# Mutating a minibinder against a Ruminobacter helix-turn-helix protein

The binder covered a mostly helical surface on its target, a helix-turn-helix protein from Ruminobacter, whose sequence here may represent a single domain. This surface included aromatic and aliphatic side chains, a scattering of acidic and basic residues, and a loop with accessible backbone groups.

Target sequence: MNNSAIGKSWDEVRAELFTPQELKEMESRVKLMHAIADARKKKGLSQRELEKISGVSQPVIARMEKGDINAKIDTIMKIIIALGGELSVTF

Starting binder, 87 residues: MTALELLQAVVEYSLDPERADALLDAAMDEIDRKRNTAETDLGYSLYYKILSDNQELNNLISKGGMSWETAANFLIGEVRAAEAALA

The two are predicted to dock like this:
Amino acid sequence: MNNSAIGKSWDEVRAELFTPQELKEMESRVKLMHAIADARKKKGLSQRELEKISGVSQPVIARMEKGDINAKIDTIMKIIIALGGELSVTF
Amino acid sequence: MTALELLQAVVEYSLDPERADALLDAAMDEIDRKRNTAETDLGYSLYYKILSDNQELNNLISKGGMSWETAANFLIGEVRAAEAALA
Repeated sequence: MNNSAIGKSWDEVRAELFTPQELKEMESRVKLMHAIADARKKKGLSQRELEKISGVSQPVIARMEKGDINAKIDTIMKIIIALGGELSVTF
Repeated sequence: MTALELLQAVVEYSLDPERADALLDAAMDEIDRKRNTAETDLGYSLYYKILSDNQELNNLISKGGMSWETAANFLIGEVRAAEAALA
């Protein structure tokens, strides 16, 4: 990220606004939502088609993919299962 | 329209949330196309970062923590930097 009209890049500003732990959480959420959006697109599914399969409303799916919402784990799991995926955790 | 033109329009219509949101979405569609057609790993990474930063900025907008204008200006800077790096 480079300089903006306000004289600071987004990288600089977010480091001032958030703790390292918060930044890590944000990065993880972004990676997950990207993976979900990519999986949906690779299957050729619209958000409305994913709604029918998952039971999660299209507006919620749209907001998740845009980063507008902090979704409940139950909502995320419905979408992952509908896409034929699974969620795993590494430590 | 180019991603830069769309982002500049977000700034212009920043007090109209519905239009600003639609223009920002359109700008990110153009960035996503550039990412998917990138010829180099650097190009892919730069556009991926812009998309990722947009998700962070949208989250802040939805919580009232950032204006459409400020978010669009950050993204304009990133797009310009990416275009310069890839020229």

All structures and binding effects described here were predicted by computation, and none was measured in an experiment. A script chose the mutations, and each mutant was built from and compared with the baseline, the best design up to that point.

## 1. D32P

D32P, in binder helix 2, was predicted to diminish binding severely and was dropped. The aspartate had formed a salt bridge with target K41, whereas the mutant could not be placed reliably on the target. Proline removes the charge and also lacks the backbone NH needed for helical hydrogen bonding, so the damage may have extended to the helix itself.

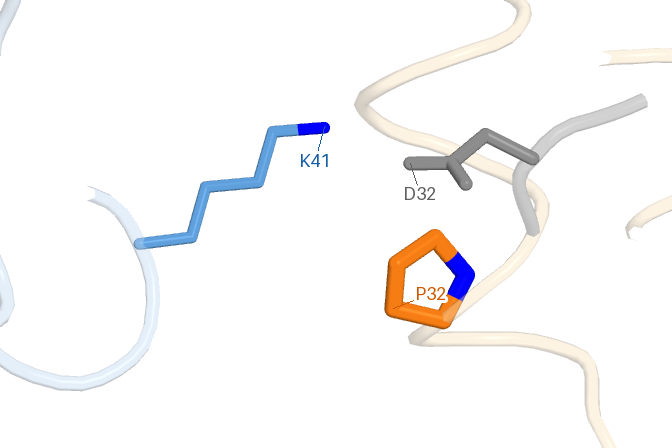
D32P laid onto the baseline's pose, with the old side chain in gray, the new one in orange and target K41 in blue. These views use one predicted model apiece and draw its polar contacts as dashes; some don't hold up in repeat predictions, and the text doesn't count them.

## 2. G65E

G65E came out ahead in the prediction and became the baseline. The position lay in the loop between binder helices 3 and 4, where neither glycine nor glutamate held a consistent contact with the target. Elsewhere, binder Q55 stopped resting against target G67. The contacts did not explain the gain, although replacing a flexible glycine might have steadied the loop.

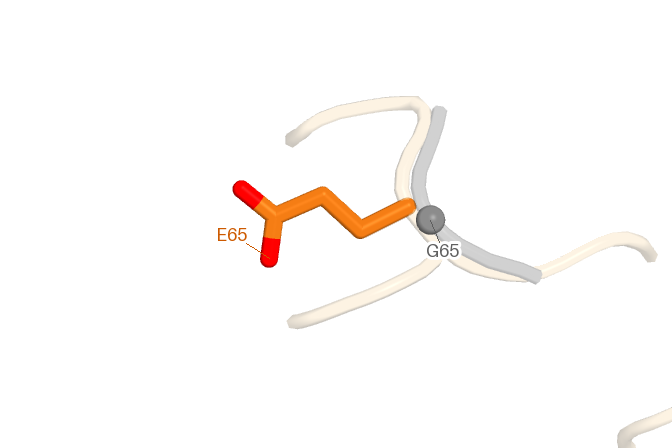
G65E, with no target residue near enough to be drawn.

## 3. Q55M

The predicted effect of Q55M, in binder helix 3, was strongly positive, and the mutation was carried forward. Glutamine had lain against target V30, H34 and K66 and hydrogen-bonded to the backbone of target E65. Methionine gave up that bond, kept the packing and extended it to target M33 and G67. Binder L51 also settled against target H34, while binder F74 lost touch with target I6.

A flexible, nonpolar side chain probably suited this partly hydrophobic patch better than an amide, which is costly to remove from water.

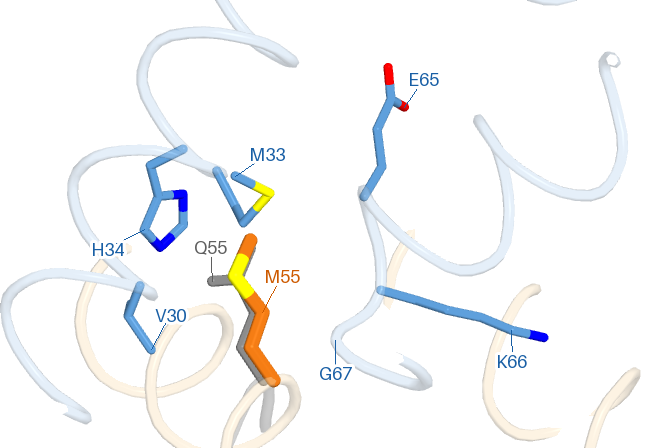
Q55M among target V30, M33, H34, E65, K66 and G67.

## 4. D21E+E78D

D21E+E78D was computed to be favorable, and both mutations joined the baseline. In binder helix 2, the longer E21 preserved the salt bridge to target K66, though it also lay near the like charge of target D68. In helix 4, binder E78 had only grazed target W10, and D78 made no lasting contact.

Target R14 lost both a salt bridge with binder D53 and a potentially repulsive approach to binder K49. These mixed changes offered no clear explanation, and neither mutation could be credited alone.

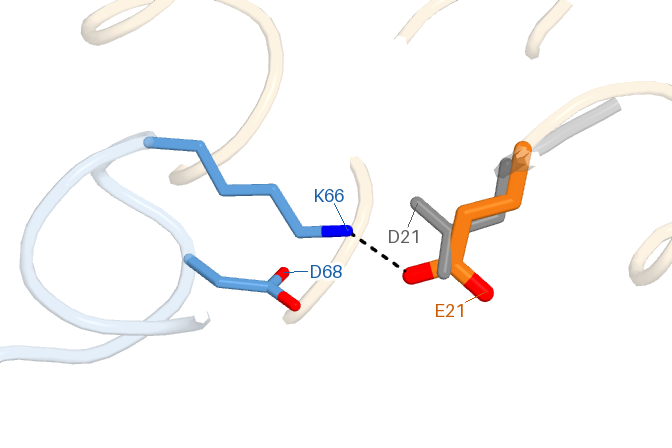
D21E beside target K66 and D68.

## 5. N58Y

N58Y left predicted binding about the same and was not kept. The asparagine, in binder helix 3, had brushed target K66, G67 and D68. Tyrosine made fuller contact with K66 and D68, but the hydrogen bond from binder N59 to the backbone of target G67 disappeared. The gain and the loss may have offset each other.

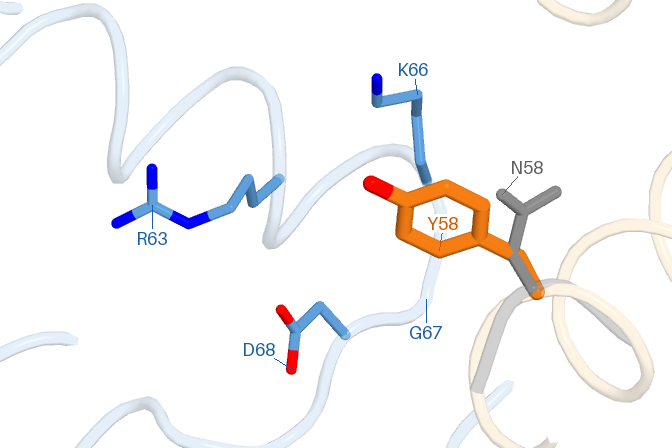
N58Y near target R63, K66, G67 and D68.

## 6. L57Y

L57Y came out far behind in the prediction, so leucine stayed. Both side chains leaned on target W10 from binder helix 3. In the mutant, binder N58 gained a hydrogen bond to the backbone of target K66, and binder M55 lost contact with target G67. These modest shifts did not readily account for so large a penalty, but the bulkier ring and its hydroxyl may have fitted poorly in the space that leucine filled.

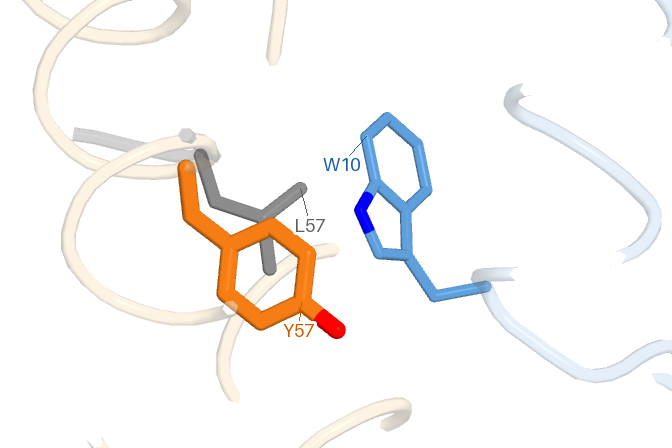
L57Y next to target W10.

## 7. E21D+M55R

Together, E21D+M55R were computed to be highly unfavorable, and the baseline stood. Binder D21, like E21, paired with target K66 and sat close to target D68. Binder R55 still packed against target V30, H34 and K66, and it hydrogen-bonded to H34 and the backbone of target E65. However, it no longer covered target M33 or G67, and binder S52 lost its hydrogen bond to H34.

Placing a charge on a partly nonpolar patch was a plausible cause, though the paired mutations left the blame unresolved.

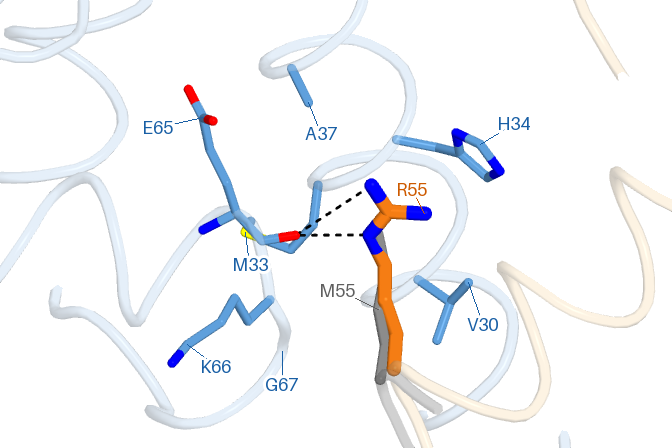
M55R with target V30, M33, H34, A37, E65, K66 and G67.

## 8. K63Y

The predicted effect of K63Y, near the end of binder helix 3, was neutral, and lysine was retained. Tyrosine turned a marginal contact with target N70 into a hydrogen bond. Such a bond may add little at the rim of an interface, where water can satisfy the same groups.

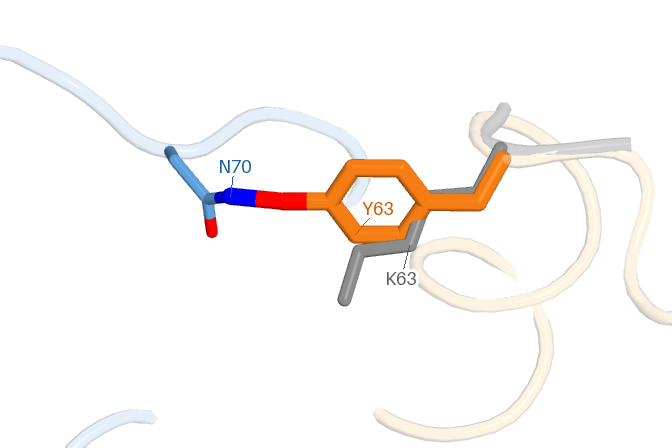
K63Y alongside target N70.

## 9. M55T

M55T was predicted to diminish binding and was set aside. Of methionine's packing partners, threonine kept only target V30, while adding a hydrogen bond to target H34. That histidine lost its packing with binder L51 and its hydrogen bond with binder S52. The short, branched side chain apparently could not span the patch, and its new polar contact did not compensate.

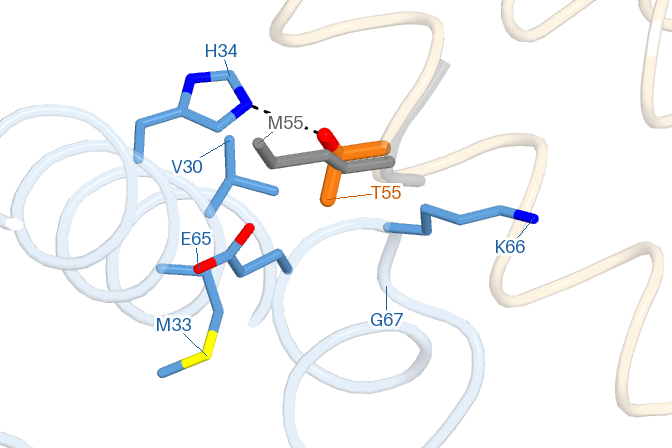
M55T amid target V30, M33, H34, E65, K66 and G67.

## 10. R80K

R80K came out level with the baseline in the prediction and was not adopted. Neither residue engaged the target consistently from this site in binder helix 4. The swap also preserved the positive charge, so it probably changed little that the target could sense.

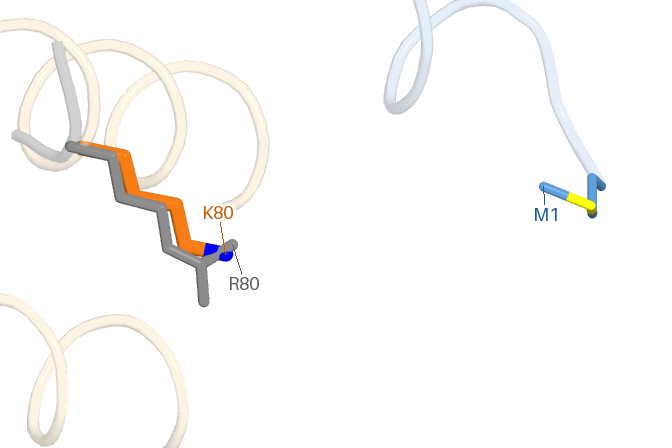
R80K shown with target M1.

## 11. E21P+D53P

For E21P+D53P, the predicted effect was sharply negative, and both mutations were discarded. Binder E21 had paired with target K66, and binder D53 had rested on target W10 near the like charge of target D11. The mutant yielded no trustworthy bound arrangement. Prolines in binder helices 2 and 3 may have distorted the scaffold, but their separate effects could not be distinguished.

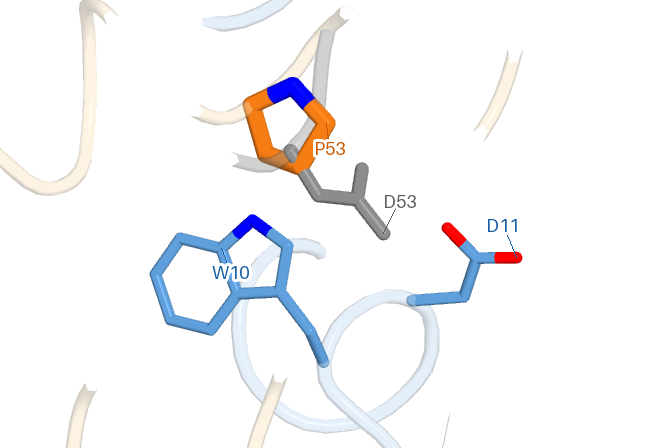
D53P laid onto the baseline's pose, with target W10 and D11.

## 12. N73L

N73L made no appreciable difference to predicted binding, leaving the baseline in place. From binder helix 4, leucine packed against target I6, which asparagine had only skimmed. Added nonpolar contact near the target's N-terminus seemed to be worth little, perhaps because that segment was mobile.

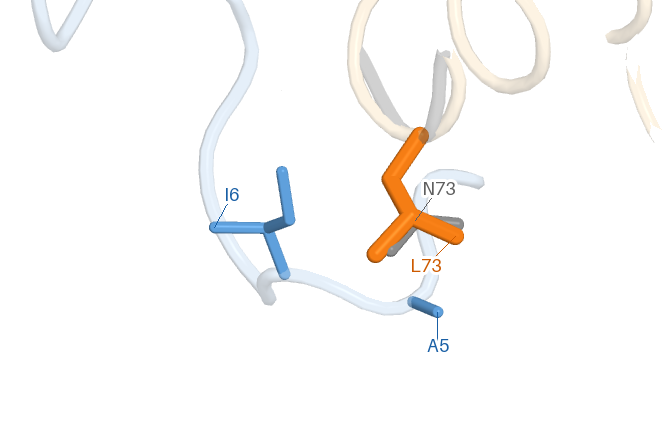
N73L near target A5 and I6.

## 13. D41E

D41E, early in binder helix 3, was computed to be neutral and was not carried forward. Neither acid had a stable partner on the target, consistent with an extra methylene group having little effect.

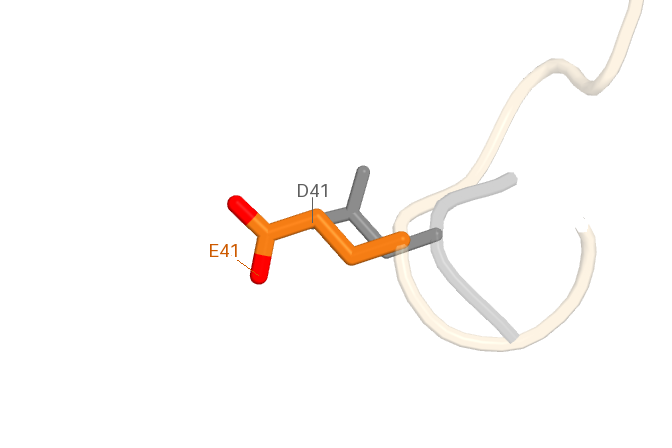
D41E, with no target residue within drawing range.

## 14. M55Y

M55Y came out behind in the prediction, and methionine remained. Tyrosine kept contact with target V30, M33, K66 and G67 and reached target R29 and E65, but it left target H34. Binder L51 and S52 lost their interactions with that histidine too. The rigid ring may have disturbed the arrangement around H34, suggesting that fit mattered more than reach.

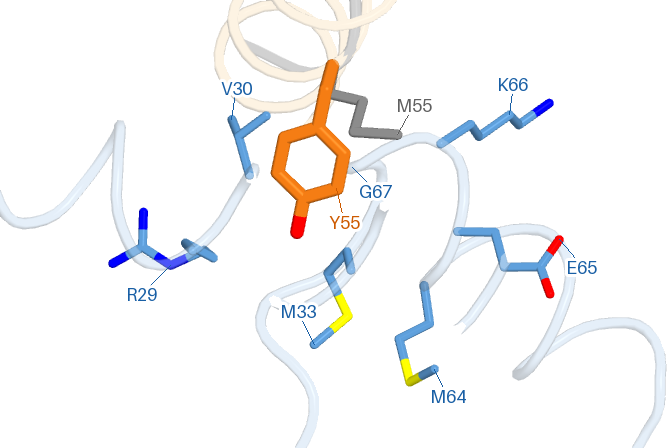
M55Y among target R29, V30, M33, M64, E65, K66 and G67.

## 15. M66S

Predicted binding was essentially unchanged by M66S, which was not kept. Methionine had reached from the binder loop to target W10, and serine had no persistent contact. That packing appeared dispensable, possibly because binder L57, L60 and F74 still surrounded the tryptophan.

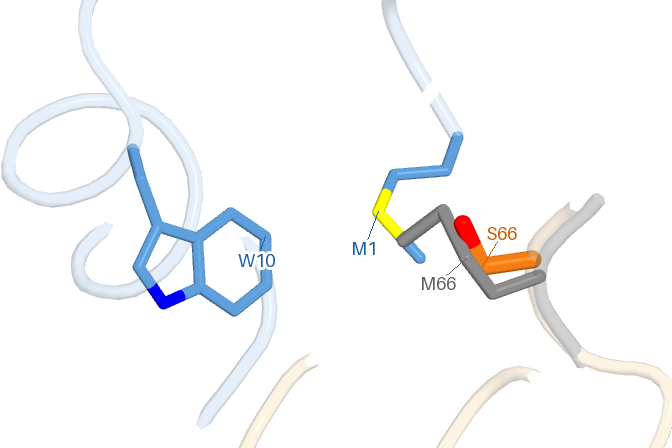
M66S with target M1 and W10.

## 16. E56Y

E56Y, in binder helix 3, was computed to be unfavorable and was rejected. Glutamate had hydrogen-bonded to target W10, formed a salt bridge with target R14 and lain against target M26. Tyrosine packed against all of these and target V30, but made neither polar interaction. Binder N59 also lost its bond to the target G67 backbone, and binder M66 parted from W10.

A carboxylate can both accept a hydrogen bond from tryptophan and pair with arginine, a combination that extra packing seemingly could not replace.

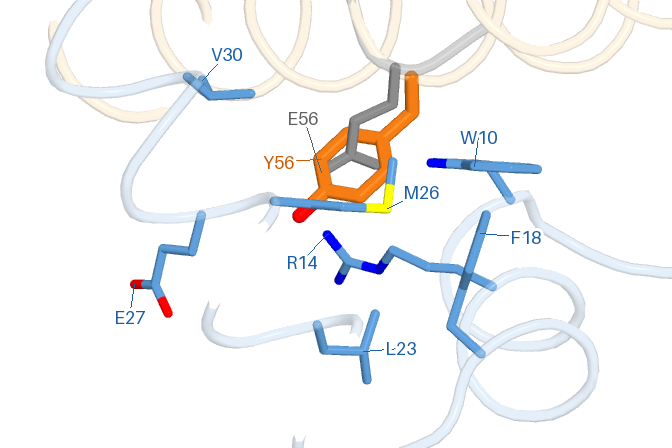
E56Y with surrounding target residues, including W10, R14, M26 and V30.

## 17. Y48E

The predicted effect of Y48E was negative, so tyrosine stayed in binder helix 3. Both residues contacted target H34, but in the mutant binder M55 no longer packed against target K66. A broad aromatic ring probably gave the histidine a better surface than a flexible acid did.

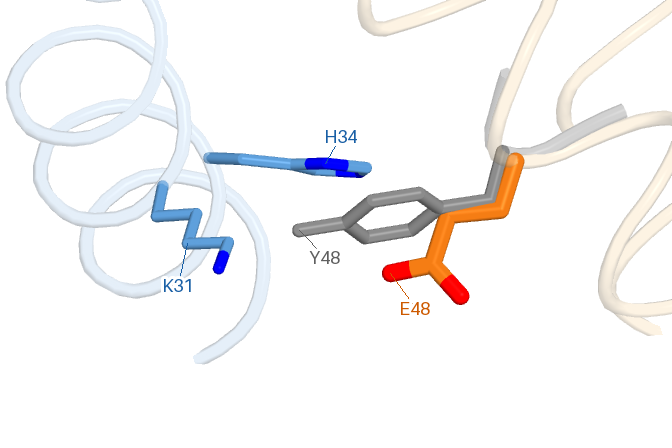
Y48E beside target K31 and H34.

## 18. A81L

A81L was predicted neither to boost nor to diminish binding appreciably, and the baseline held. Alanine had no regular target contact from this part of binder helix 4, and the larger leucine found none either.

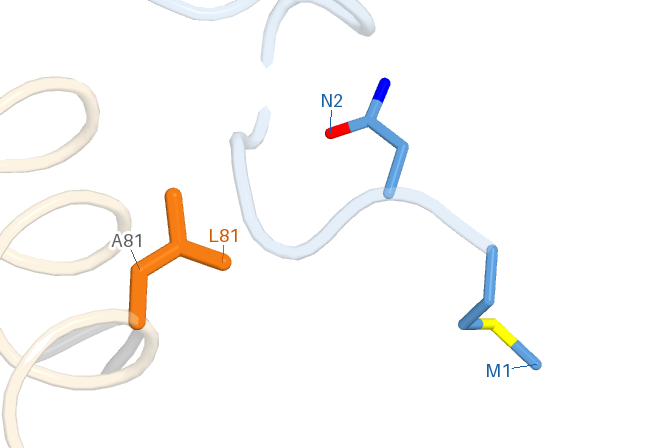
A81L shown with target M1 and N2.

## 19. E21D+E56F

E21D+E56F was predicted to diminish binding greatly and was dropped. Binder D21 maintained the salt bridge to target K66. Binder F56 lay against target W10 and M26 but lacked glutamate's hydrogen bond to W10 and salt bridge to target R14, which now paired with binder D53. Losing those polar interactions was a likely contributor, in line with E56Y, although the share due to E21D was unknown.

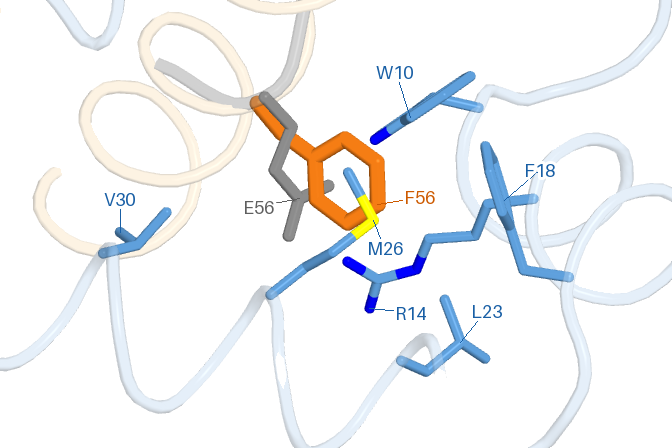
E56F among target W10, R14, F18, L23, M26 and V30.

## The final design

The best design was mutant 4, carrying D21E+Q55M+G65E+E78D relative to the start. It came out far ahead of the starting binder in the prediction, and its interface was modelled with confidence.

Final sequence: MTALELLQAVVEYSLDPERAEALLDAAMDEIDRKRNTAETDLGYSLYYKILSDNMELNNLISKGEMSWETAANFLIGDVRAAEAALA

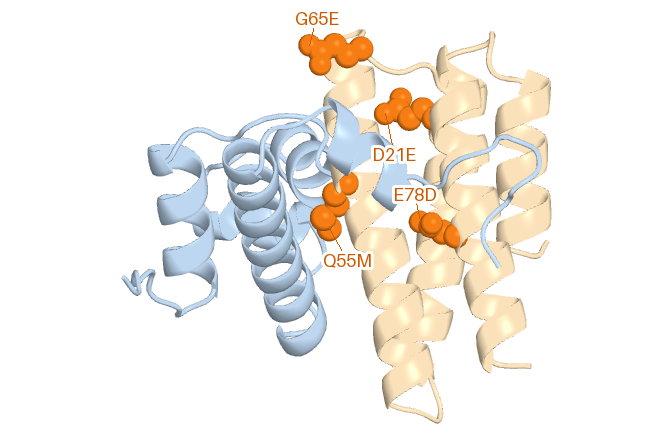
The whole final complex, with the target in pale blue, the binder in pale orange and side chains that differ from the start as orange spheres.

## What this target wants from a binder

The predictions favored an interface centered on binder helix 3. Position 55 did best with a flexible, nonpolar side chain: methionine was the only residue tried there that packed against both target M33 and H34. Around that histidine, the favored arrangement had an aromatic ring at binder position 48, packing from L51 and a hydrogen bond from S52. Near target W10 and R14, the predictions preferred glutamate at binder position 56 and leucine over tyrosine at 57. Binder L60 and F74 added hydrophobic contact there but were never varied.

Binder helix 2 supplied complementary charges, with E21 and D25 facing target K66, D32 facing target K41, and R35 facing target D38. Glutamate at binder position 65 and the D21E+E78D pair were also favored, for reasons the contacts left unclear.

The predictions argued against prolines in the binding helices, against short, polar or bulky aromatic residues at binder position 55, and against trading the carboxylate at 56 for a ring. Extra contacts from binder positions 58, 63 and 73 brought no clear predicted benefit, so preserving the fit around target W10 and H34 appeared more valuable than enlarging the interface.